# A two-helix binder against a Helicobacter DUF1104 protein

We started with a 67-residue minibinder whose two helices lay against a mostly helical face of the target, a DUF1104 domain-containing protein from an unclassified Helicobacter. The sequence shown may be just one domain of that protein.

The target: MKKYFVCLFLLFATVCVADNWRDLNELHKDLKNVGLDDVQEKAVKKLFKQYHHQLKDWWKANGQTDALIMRFFSQEGFNIEEIKNKLNNIHHKKIKLDLDFLQELHSILNEEQRCKISKEFGEDD

The starting binder: SPLPVSAAQLAQLEEHKPEFASILEWITESSSSSEDEEDNEEFRRDYEDFEAFVEEQAALRARREAQ

Computed backbone of the complex, before any changes:
Amino acid sequence: MKKYFVCLFLLFATVCVADNWRDLNELHKDLKNVGLDDVQEKAVKKLFKQYHHQLKDWWKANGQTDALIMRFFSQEGFNIEEIKNKLNNIHHKKIKLDLDFLQELHSILNEEQRCKISKEFGEDD
Amino acid sequence: SPLPVSAAQLAQLEEHKPEFASILEWITESSSSSEDEEDNEEFRRDYEDFEAFVEEQAALRARREAQ
Repeated sequence: MKKYFVCLFLLFATVCVADNWRDLNELHKDLKNVGLDDVQEKAVKKLFKQYHHQLKDWWKANGQTDALIMRFFSQEGFNIEEIKNKLNNIHHKKIKLDLDFLQELHSILNEEQRCKISKEFGEDD
Repeated sequence: SPLPVSAAQLAQLEEHKPEFASILEWITESSSSSEDEEDNEEFRRDYEDFEAFVEEQAALRARREAQ
């Protein structure tokens, strides 16, 4: 039981990291190779600092939200509407911060640079 | 006091530490202005805050598993 659980998580985590622009180690490596000028590089670094600040807070809040939900699950009064609201709130925050990041990155890059990034993350022409 | 995260959540948080550290190193390369230095110090504090949170969660789980 515990062995299957660990194997499942490792498999899931590996798949998500490998194929996603959310892998910031891969993204910044690709950004270093698209030919940013000095103005773009400064803007991208500032954007990454802002995004990582938001991600850090979100990672903490998401872990706490999941823990709190499991505390509710263990209790006699299991309020589905309250749990739904907490889950909607935390996931909506992630969607917003991710889309705000992509929108700002799009505005910093030119069309050729954007196309190069898209190809690196599995966008087929 | 914060609620303990699950073992799976802790493992994901532990994976974010080296990613965050790698980005911090890249961000601080060739920084030369005082505005950049202040922003970079704020970002370093974000990393330190995250690292402390992960260590706290690991300690909370270790205590529960010892009982």

The binder's first helix ran from the target's Trp59 to a patch around His28 and Phe48, where the binder's Ile23 and Trp26 rested. Its second helix set polar and aromatic side chains against the target's Lys49, Lys56 and Lys60, while its N-terminal loop lay near the target's Gly63 and Ala67.

Every structure and outcome here was computed, and nothing was measured in a lab. Each new design was built from the best so far, the working design, and compared with it.

## The target's lysine-rich face

We began with glutamate in place of Asp39, a residue on the binder's second helix that only grazed the target's Lys49. The modelled interface improved. Glu39 formed a salt bridge with Lys49, and the binder's Asp36 gained one with the target's Lys42. Glutamate carries the same charge one carbon farther out, which probably brought it within reach. This became the working design.

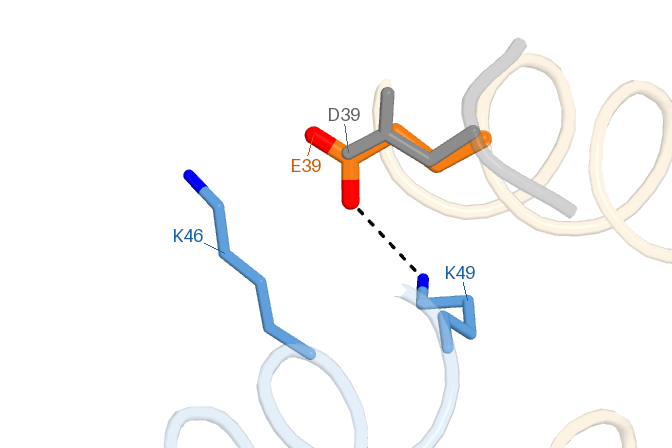
Glutamate in place of Asp39 near the target's Lys46 and Lys49, with the old side chain gray, the new one orange and target residues blue. Dashes in these pictures mark polar contacts in a single prediction; the text goes by what most predictions agree on, which may be fewer bonds.

Next came phenylalanine in place of Ile27, together with tyrosine in place of Phe50. Ile27, on the first helix, had rested on the target's Lys45 and Lys49, and Phe50, on the second, on Lys56 and Trp59. The calculation strongly disfavored the pair. Tyr50 kept those neighbors, but Phe27 touched only Lys45, and the binder's Asn40 lost its hydrogen bond to Lys49. A weaker hold on that lysine may have contributed, though this design alone could not separate the changes.

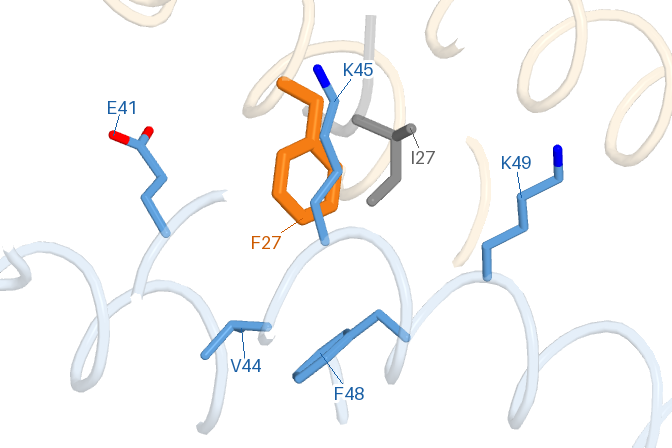
Phenylalanine in place of Ile27, with the target's Val44, Lys45, Phe48 and Lys49.

Then we had histidine in place of Phe50, the binder ring lying against the target's Lys56 and Trp59. Predicted binding was sharply reduced. His50 still met Lys56 but no longer reached Trp59, and contacts along the first helix were rearranged. A more polar ring was probably a poor partner for a tryptophan and the greasy stem of a lysine.

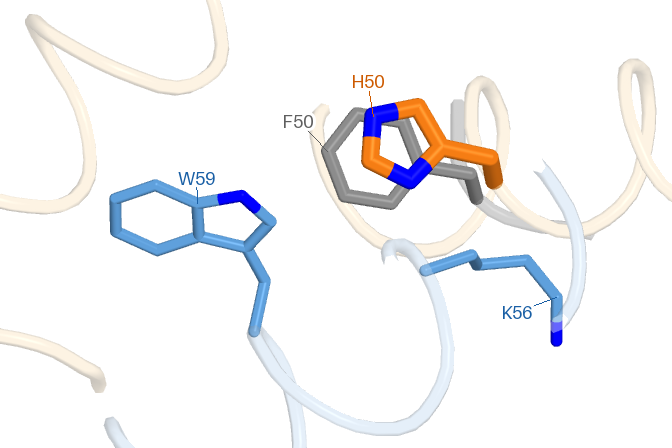
Histidine in place of Phe50, beside the target's Lys56 and Trp59.

One helical turn away, the next design had asparagine in place of Asp46. The aspartate had hydrogen-bonded to the target's His53 and made a salt bridge with Lys56. Here the modelled interface deteriorated greatly. Asn46 hydrogen-bonded to His52, His53 and Lys56, but a neutral amide cannot make a salt bridge. Since the two side chains have nearly the same shape, the missing charge was the likely cause.

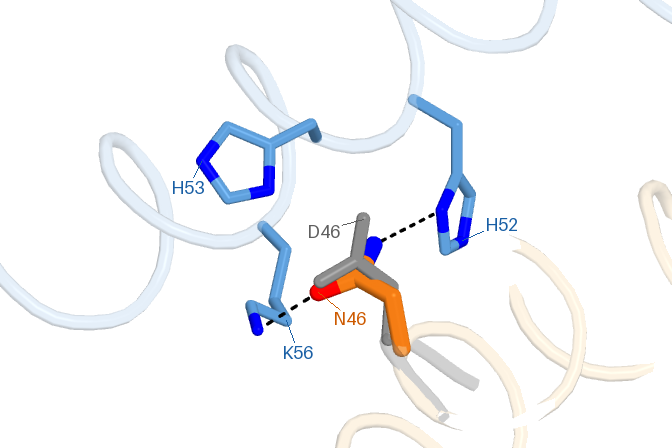
Asparagine in place of Asp46, with the target's His52, His53 and Lys56.

## The target's His28 patch and the binder's N-terminal loop

On the first helix we tried valine in place of Ile23, which sat against the target's His28, Phe48 and His52. This design was heavily disfavored by the calculation. Of those partners, Val23 kept only His28. Valine is just one carbon smaller, so the patch seemed to need a nonpolar side chain long enough to span it.

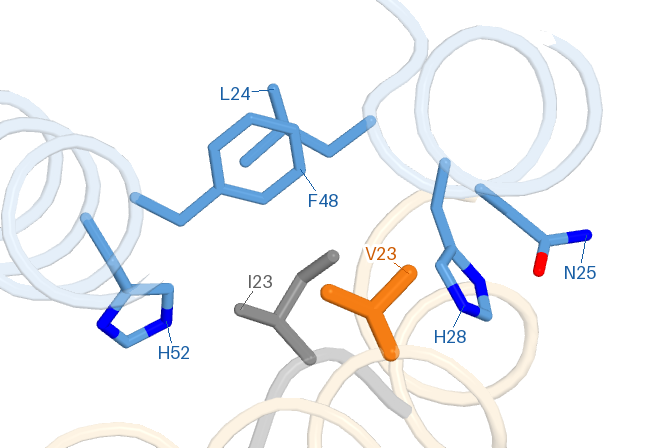
Valine in place of Ile23, among the target's His28, Phe48 and His52.

Another design put aspartate in place of Ile23, at that same patch, and methionine in place of Phe53, which lay on the target's Lys60. Predicted binding was reduced, and the binder shifted its pose. Asp23 turned to the target's Asn25 and hydrogen-bonded to His28, leaving Phe48 and His52, while Met53 touched Lys56, Trp59 and Lys60. Giving up the nonpolar contact with Phe48 may have hurt again, but the second change and the shift clouded that reading.

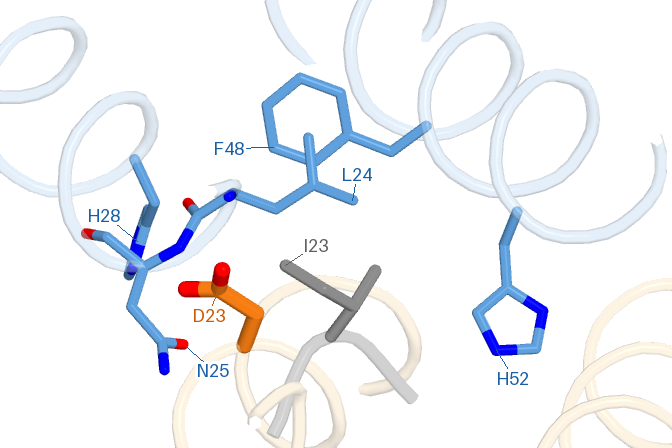
Aspartate in place of Ile23, with the target's Asn25, His28, Phe48 and His52.

In the binder's N-terminal loop came arginine in place of Leu3. The leucine had rested on the target's Ala67 and Leu68, with its backbone hydrogen-bonded to Gln64. The result was a large deterioration of the modelled interface. Arg3 lost those contacts and merely brushed the target's Met70, and the binder's Val5 came off Gly63. A long, charged side chain presumably could not settle on this nonpolar spot.

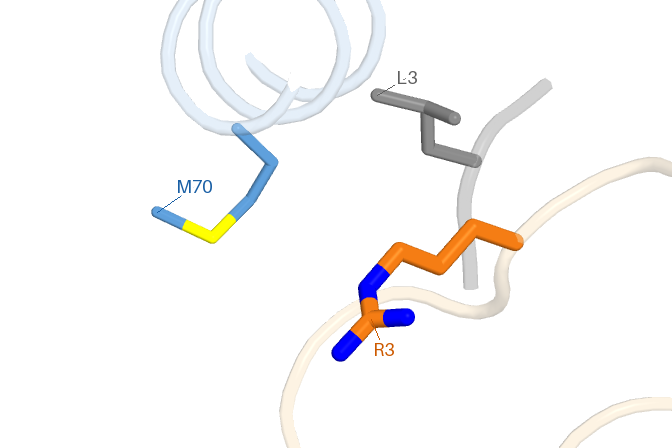
Arginine in place of Leu3 near the target's Met70, with the old binder laid onto the new pose.

We then combined asparagine in place of Val5 with serine in place of Glu39. Val5 had touched the target's Gly63, and Glu39 held the salt bridge to Lys49. The calculation disfavored this design, and the pose moved. Asn5 found no lasting partner, while Ser39 offered Lys49 a neutral hydrogen bond. Either the lost nonpolar contact or the lost charge could have been responsible.

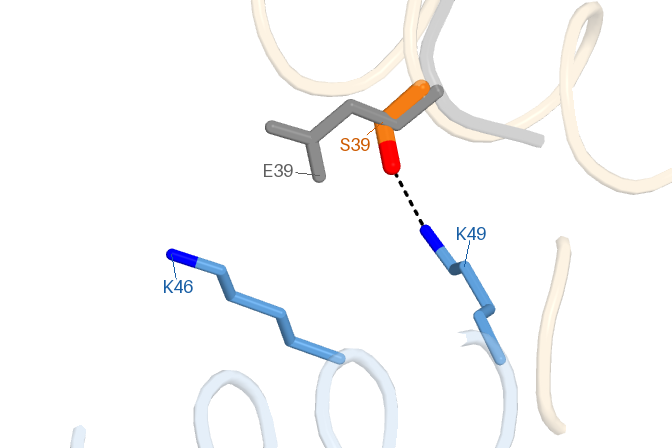
Serine in place of Glu39, near the target's Lys46 and Lys49.

## Around the target's Leu24, Lys49 and Lys56

The following design carried aspartate in place of Glu19 and tyrosine in place of Ile27. The binder's Glu19 had lain against the target's Leu24 and Asn25, hydrogen-bonding to the Leu24 backbone despite the like charge of the target's Asp23 nearby. Ile27 had rested on Lys45 and Lys49. Predicted binding fell steeply, and the binder could not be placed with confidence. A shorter acid might have missed that backbone bond, but there were no reliable contacts to show which change mattered.

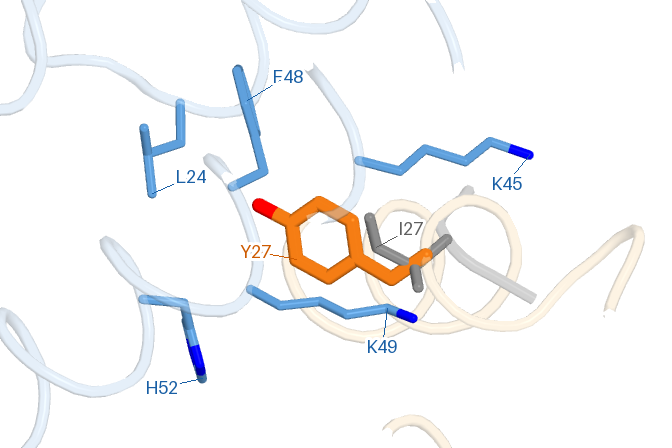
Tyrosine in place of Ile27, with the target's Lys45, Phe48 and Lys49.

We returned to tyrosine in place of Phe50, this time alone, at the ring that touched the target's Lys56 and Trp59. It was strongly disfavored. Tyr50 kept Lys56 but lost Trp59, and the binder's Ile23 left the target's His52. As with histidine, added polarity seemed unwelcome here. This change could by itself have accounted for the earlier result with Phe27, although tyrosine had still reached Trp59 in that design, so the lost contact was not the whole explanation.

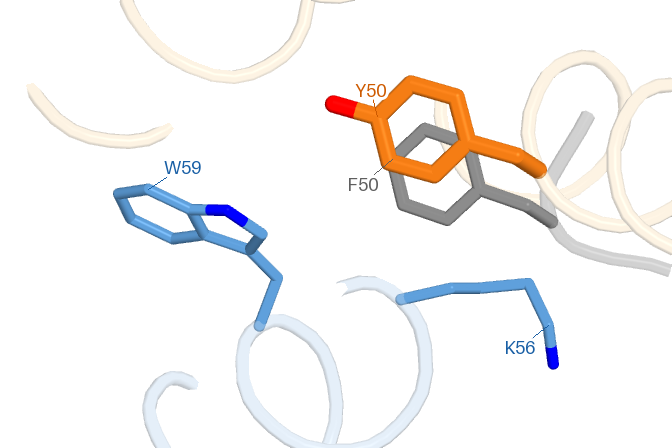
Tyrosine in place of Phe50, beside the target's Lys56 and Trp59.

Next were leucine in place of Val5, at the target's Gly63, and tyrosine in place of Glu39, the salt-bridge partner of Lys49. The modelled interface deteriorated badly. Leu5 still touched Gly63 and Tyr39 leaned on Lys49, but the charge pair was gone, as were the bridges from the binder's Asp36 to Lys42 and Asp49 to Lys56. That fitted a preference for glutamate at position 39, without clearing the leucine.

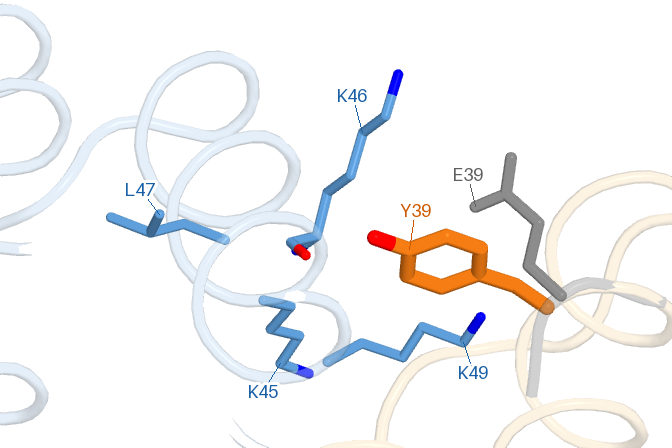
Tyrosine in place of Glu39, with the target's Lys45, Lys46 and Lys49.

Next door came alanine in place of Asn40, another binder residue that had bonded to the target's Lys49, in this case through a hydrogen bond. Predicted binding was greatly reduced. Ala40 made no stable contact, and Glu39 lost its salt bridge as the binder's Glu42 took up the lysine. The asparagine may have helped organize the polar groups around Lys49.

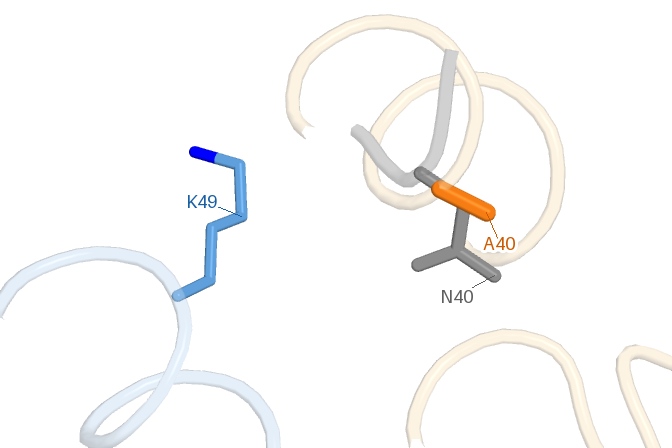
Alanine in place of Asn40, near the target's Lys49.

## The binder's first helix, from the target's Trp59 to Lys45

Early in the first helix we tried methionine in place of Leu13, which lay against the target's Trp59. The calculation favored it. Met13 stayed on the ring, and the binder's Gln9 traded its hydrogen bond with the target's Asp66 for bonds to Asn62 and the Trp59 backbone. Methionine's flexible, unbranched chain may have let the helix settle more comfortably, even though Val5 left the target's Gly63. The working design now held Met13 and Glu39.

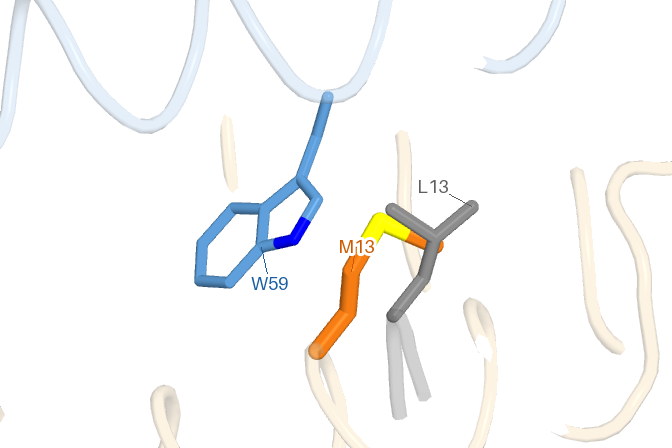
Methionine in place of Leu13, against the target's Trp59.

A turn farther along came phenylalanine in place of His16, which then touched the target's His52 and Trp59. The modelled interface deteriorated. Phe16 kept both and added Leu55, but Gln9 lost its hold on Trp59 and went back to Asp66. The larger ring may have disturbed the arrangement that came with Met13, outweighing its own added contact.

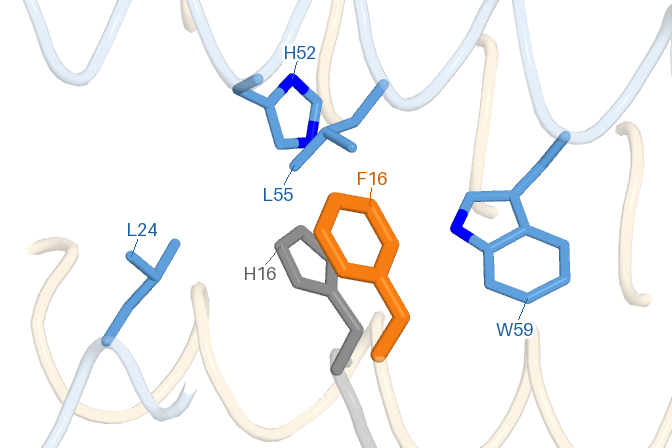
Phenylalanine in place of His16, among the target's His52, Leu55 and Trp59.

We then paired tyrosine in place of Ile27 with tyrosine in place of Phe53. In this working design, Ile27 rested on the target's Lys45 and Phe48, and Phe53 on Lys60. Predicted binding was improved. Tyr27 lay against Lys45 and Lys49, while Tyr53 stayed on Lys60. A tyrosine can cover a lysine's stem while leaving its hydroxyl in water, which may have suited both sites, though neither change could be credited alone. Tyr27 was evidently tolerable here, so its earlier result may have reflected the binder's Asp19 or the absence of Met13. Both tyrosines joined the working design.

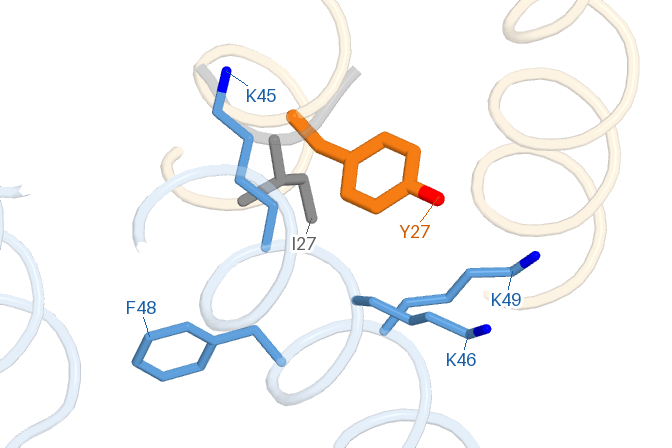
Tyrosine in place of Ile27, with the target's Lys45, Phe48 and Lys49.

In the loop just past the first helix came glycine in place of Ser30, which had only skimmed the target's Lys45. Predicted binding was essentially unchanged. Gly30 had no persistent contact, suggesting that this edge position contributed little, and the serine stayed.

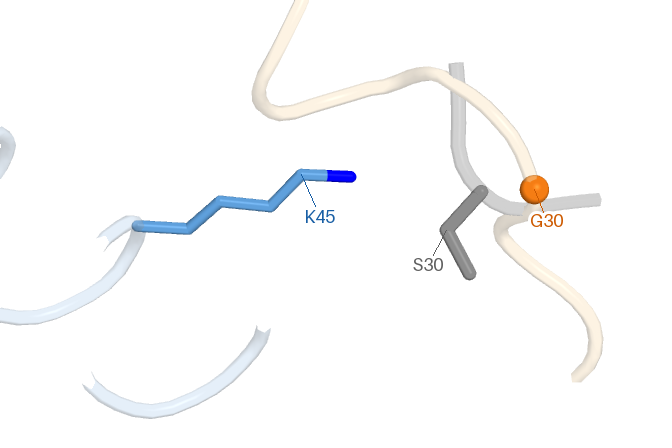
Glycine in place of Ser30, near the target's Lys45.

## The whole interface

The best design overall carried Met13, Tyr27, Glu39 and Tyr53. The calculation favored it strongly over the start, and its interface was predicted with confidence.

Its sequence: SPLPVSAAQLAQMEEHKPEFASILEWYTESSSSSEDEEENEEFRRDYEDFEAYVEEQAALRARREAQ

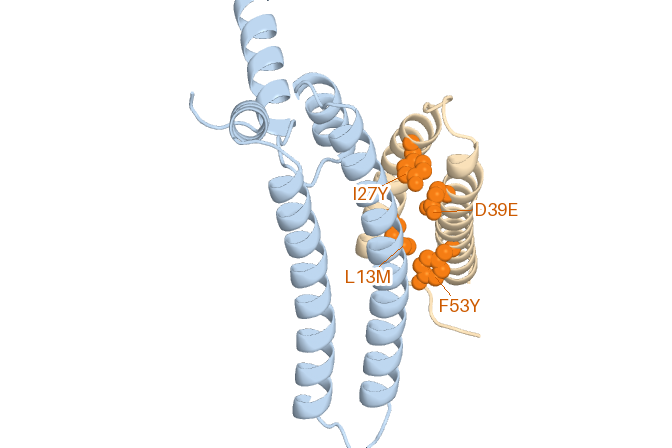
The whole final complex, with the target pale blue, the binder pale orange and the side chains that differ from the start as orange spheres.

So what did this target want? The predictions favored acids that could reach its lysines: glutamate at binder position 39 for Lys49, and aspartate at 46 for Lys56. Asn40 was worth keeping too, although its bond to Lys49 was absent from the final model. The binder's Asp36, Glu42 and Asp49 also made salt bridges, but were never varied.

Between the charges, the predictions favored nonpolar side chains of the right reach: methionine at 13 on the target's Trp59, isoleucine at 23 on His28 and Phe48, phenylalanine at 50 by Lys56, and leucine at 3 in the loop. The binder's Phe20 and Trp26 packed broadly but went untested. Tyrosines at 27 and 53 were favored as a pair, lying against the target's Lys45, Lys49 and Lys60.

What the predictions argued against was neutralizing Asp46, trimming Ile23 or Asn40, making the ring at 50 more polar, putting arginine at 3, or exchanging His16 for phenylalanine.